The target is a DUF488 domain-containing protein from the TACK group.

Target sequence: MAQLFFEGEPDFFTIGYSGRSISNLISTLKNYGVTLVVDVRRFPTSKVEDFKRENLRLHLEENGIKYLWLGDKLGGFRSGGYRKYVESEEFNEGISRLVELSKSEVVCILCLERKPKHCHRRFIAEALENMGFKVYHIV

Starting nanobody binder, numbered sequentially along the chain: EVQLVESGGGLVQPGGSLRLSCAASGGISSSAWMGWFRQAPGKEREFVAAIHWSAGDAAYADSVKGRFTISADNSKNTAYLQMNSLKPEDTAVYYCAKDEPDGPVDWGQGTLVTVSS

All structures and binding effects here come from computation, not experiment.

Problem. What follows from changing the binder's H to K at position 52 and D to H at position 99?

Solution. The pair scores far below the starting design, which remains the parent sequence. In CDR2, H52 rests against target L112 and hydrogen-bonds to E113. In CDR3, D99 touches target F77 and bonds to its backbone. The variant cannot be placed reliably, and neither replacement can be singled out.

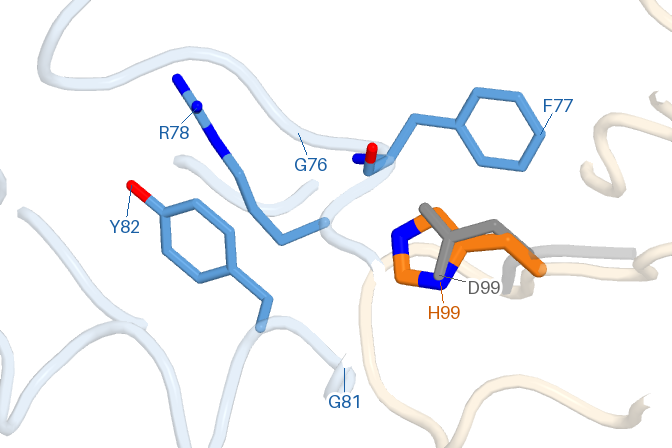
D to H at position 99 near target F77 and R78, with the old side chain gray, the new one orange and the target blue. Throughout, dashed lines are the polar contacts of just the one model drawn; some don't hold up in repeat predictions, and the text doesn't count them.

Problem. How do D to M at position 99 and P to Q at position 101 fare?

Solution. They come out behind in the prediction. The binder's P101 lies against target H118 and C119. Methionine cannot reproduce a carboxylate's hydrogen bond, and glutamine loosens a loop that proline restrains. Either might matter, but the binding position is uncertain.

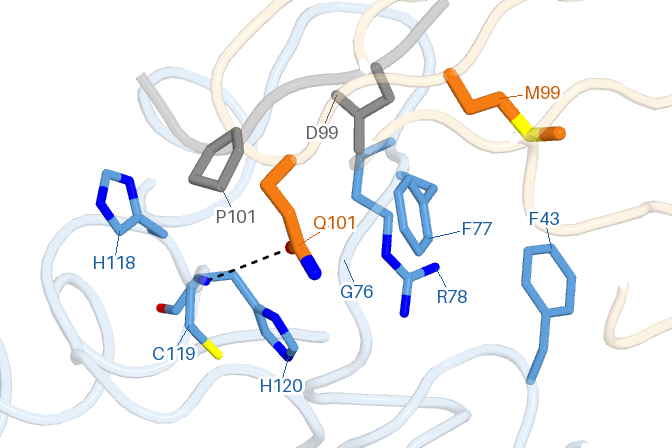
P to Q at position 101 and D to M at position 99, with target F77, H118 and C119.

Problem. What about A to S at position 50 with D to P at position 99?

Solution. This round scores below the parent sequence, with no dependable model of the complex. The binder's A50, in CDR2, touches target F43 and F77. Serine brings polarity to that aromatic patch, while proline removes the carboxylate at 99; either could be costly.

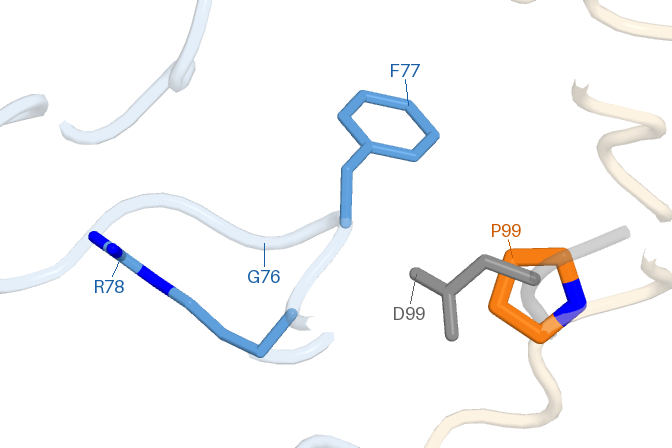
D to P at position 99 beside target G76, F77 and R78.

Problem. What does D to E at position 99 do alone?

Solution. It comes out behind. The longer acid keeps the F77 contacts, touches target G76 and bonds to the R78 backbone too. These added contacts do not explain the decline.

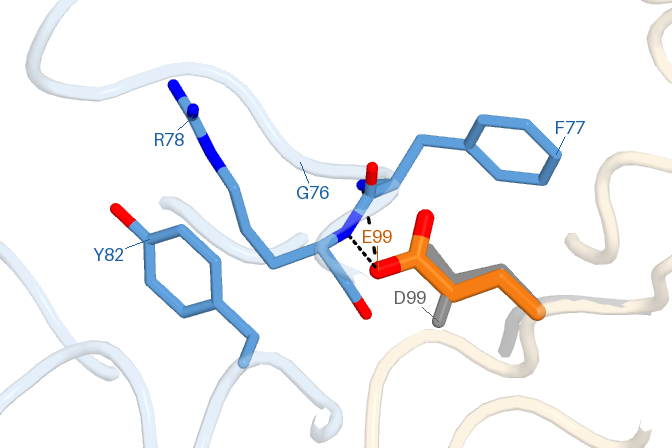
D to E at position 99 beside target G76, F77 and R78.

Problem. How does S to H at position 31, in CDR1, compare?

Solution. It scores above the starting design and becomes the parent sequence. Serine only touches target E113 and H118, whereas histidine also hydrogen-bonds to both. Its longer reach and ring nitrogens probably suit these polar neighbors.

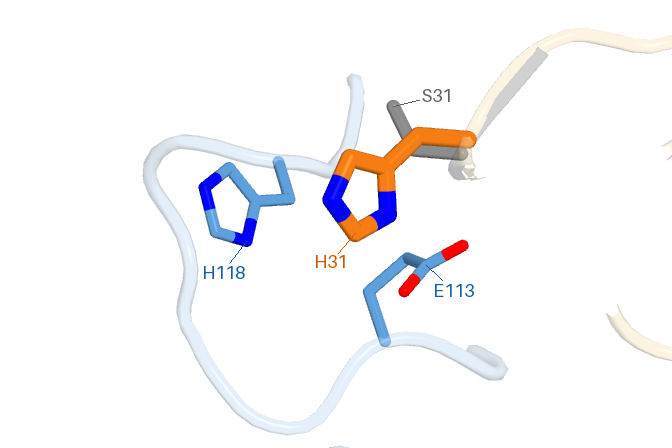
S to H at position 31 with target E113 and H118.

Problem. What happens with P to L at position 101 and V to W at position 105, both in CDR3?

Solution. The pair comes out far ahead in the prediction and is carried forward. L101 trades proline's H118 and C119 contacts for the target's helical H120 and F123, and forms backbone hydrogen bonds with Y82 and R83. W105 keeps valine's contacts with target F77 and S79, adds R78, and bonds to the R78 and S79 backbones.

Elsewhere, binder F47 reaches F77 and D102 gains a salt bridge to R83. The H31 bond to E113, the A97 contact with F77 and the D99 bond to F77 disappear. Greater nonpolar burial and backbone pairing plausibly outweigh those losses, though the credit cannot be divided.

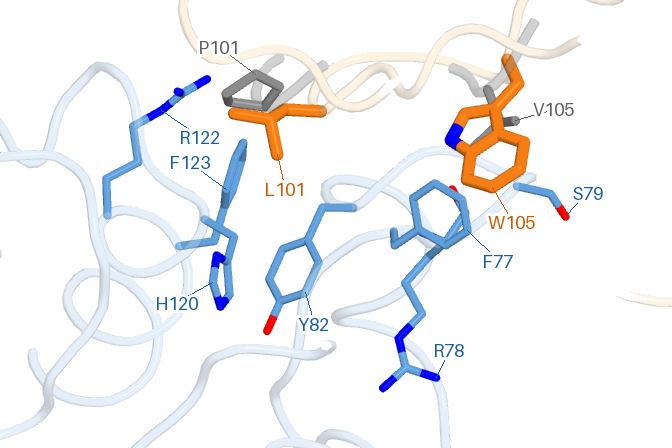
P to L at position 101 and V to W at position 105, with target F77, R78, S79, H120 and F123.

Problem. What comes of D to A at position 57 with D to E at position 99?

Solution. The result is about level, so the parent sequence stays. In CDR2, D57 touches target S46 and bonds to the K47 backbone; alanine gives up that bond and touches T45 and S46. E99 bonds to the F77 backbone, while L101 loses F123. The gains and losses may cancel.

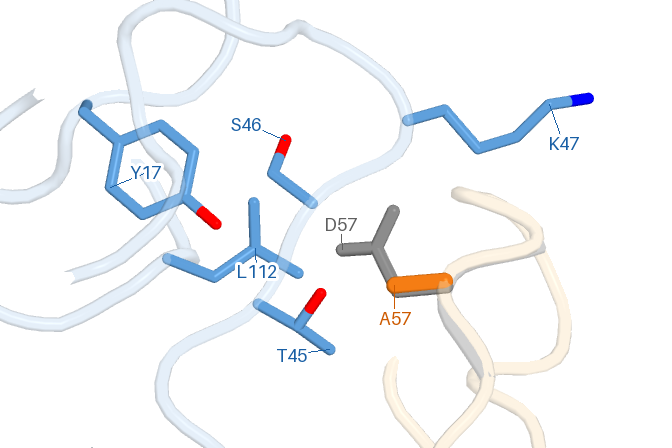
D to A at position 57 near target T45, S46 and K47.

Problem. And D to W at position 57?

Solution. It scores far below the parent sequence, and its placement is unreliable. A bulky indole probably fits poorly where aspartate meets the target's S46 and K47.

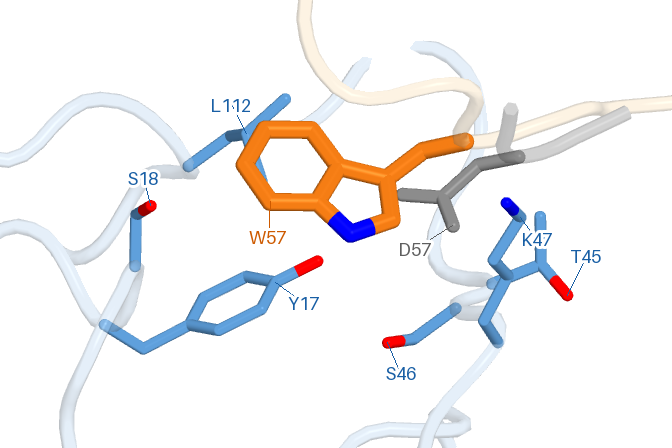
D to W at position 57 near target Y17, S46 and K47.

Problem. How do D to R at position 57 and G to E at position 103 perform?

Solution. They come out far behind, without a trustworthy arrangement. Arginine puts a long, positive side chain near target K47, and glutamate replaces a CDR3 glycine that only grazes target G80 and G81. Either could disturb the fit.

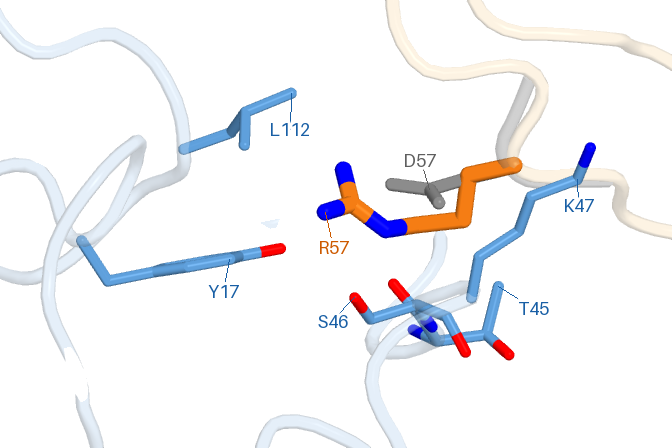
D to R at position 57, overlaid on the earlier design's pose, with target T45, S46 and K47.

Problem. What is the effect of D to N at position 57 and D to Q at position 102?

Solution. The pair scores above the parent sequence and takes its place. N57 keeps the S46 contact and K47 bond, touches target T45 and adds a hydrogen bond to Y17, plausibly because an amide can donate as well as accept. Q102 exchanges salt bridges with target R83 and R122 for a hydrogen bond to R122, contact with F123 and backbone bonds with Y82 and R83. D99 regains its F77 bond, while L101 loses its R83 bond. Neither replacement is tested alone.

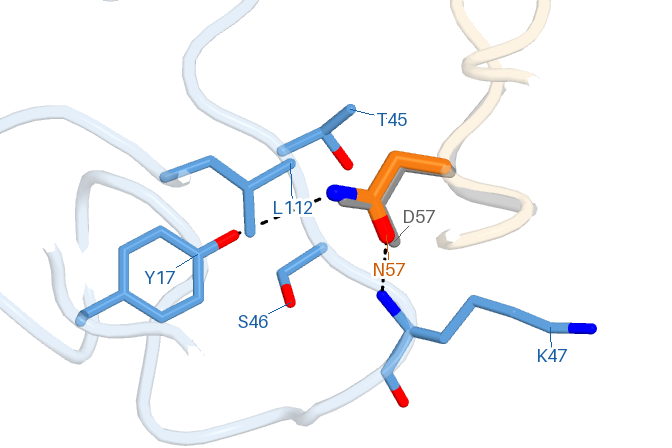
D to N at position 57 with target Y17, T45, S46 and K47.

Problem. Does G to Q at position 56, in CDR2, make a difference?

Solution. It scores about even and is not kept. Glutamine lies against target K47, which glycine hardly reaches, but that contact apparently adds little.

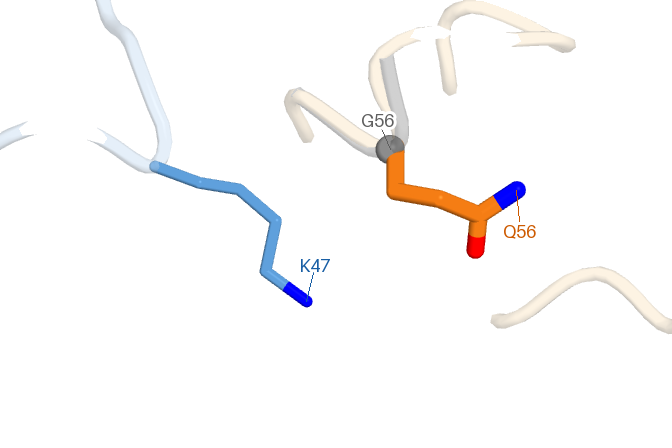
G to Q at position 56 beside target K47.

Problem. How does A to L at position 50 turn out?

Solution. It comes out far behind. Leucine touches target F43 and F77 as alanine does, but binder W33 loses F43. Crowding is a likely cause, and new bonds from Q102 to target R83 and from G103 to G81 do not compensate.

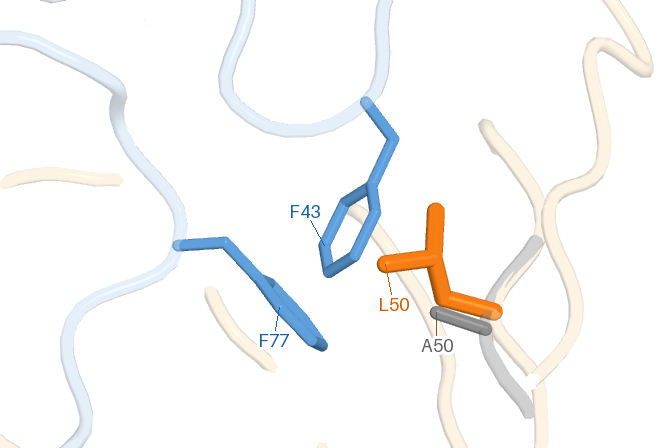
A to L at position 50 with target F43 and F77.

Problem. What does W to M at position 33, in CDR1, change?

Solution. The prediction is essentially unchanged, so W33 stays. Methionine also covers target F43 and F77, and Q102 gains a bond to R83. Nonpolar contact seems to matter more here than an aromatic ring.

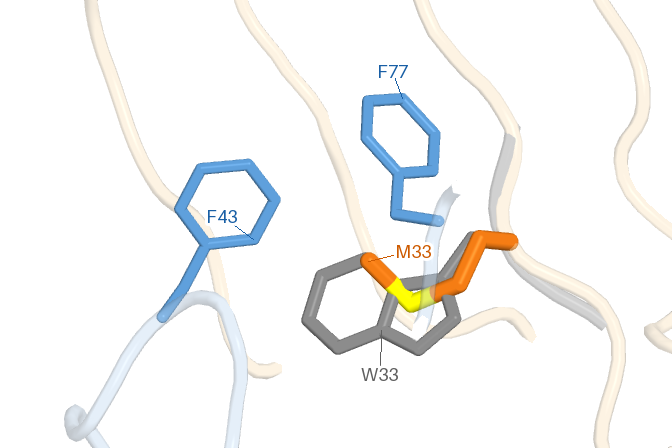
W to M at position 33 with target F43 and F77.

Problem. How does G to E at position 103 fare by itself?

Solution. It scores far below the parent sequence. Glutamate only brushes target G81, yet L101 loses F123 and Q102 loses its backbone bonds with Y82 and R83. Glycine probably permits the loop shape that positions these neighbors. This replacement could also account for the earlier decline alongside R57.

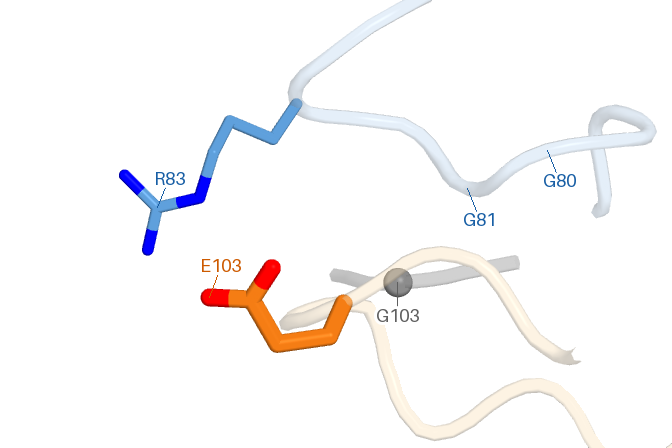
G to E at position 103 near target G80, G81 and R83.

Problem. What results from L to F at position 101 and W to P at position 105?

Solution. The pair comes out far behind. F101 reaches target G76, F77 and R122 but loses F123 and the Y82 backbone bond. P105 touches G80 and G81, abandoning tryptophan's hold on F77 through S79; proline has no NH to donate. D99 loses its F77 bond and Q102 its Y82 and R83 bonds. Despite new contacts from binder H31, F37 and Q102, the rearranged CDR3 appears to fit less well.

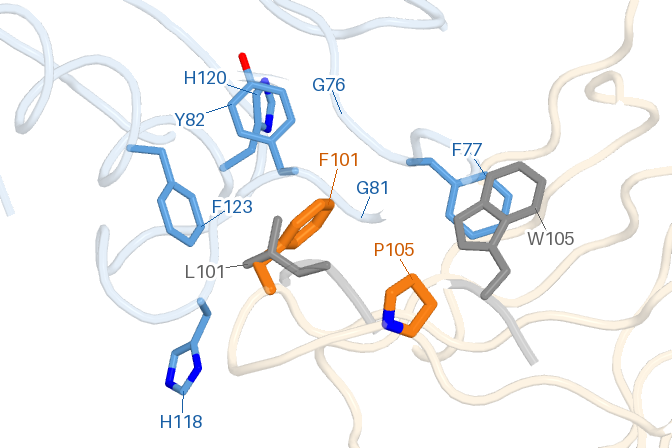
L to F at position 101 and W to P at position 105, with target F77, G81, Y82 and H120.

The best design carries H31, N57, L101, Q102 and W105. It scores far above the start, with a confidently predicted interface.

Final sequence: EVQLVESGGGLVQPGGSLRLSCAASGGISSHAWMGWFRQAPGKEREFVAAIHWSAGNAAYADSVKGRFTISADNSKNTAYLQMNSLKPEDTAVYYCAKDELQGPWDWGQGTLVTVSS

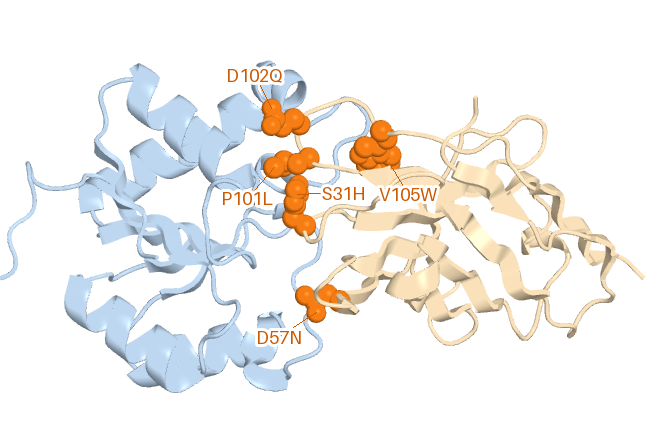
The final complex, with the target pale blue, the binder pale orange and the changed side chains as orange spheres.

The predictions favor nonpolar cover for target F43 and F77, supplied by binder F37, F47, W or M at 33, and a small alanine at 50. In CDR3, they favor L101 against Y82, H120 and F123 together with W105 along F77 through S79, supported by backbone hydrogen bonds, aspartate at 99 and glycine at 103. Around this core, they favor histidine at 31 near target H118, retain H52 beside E113, and prefer the amide pair N57 and Q102, facing Y17 and R122 respectively. They argue against leucine at 50, tryptophan at 57, glutamate at 103, and F101 combined with P105.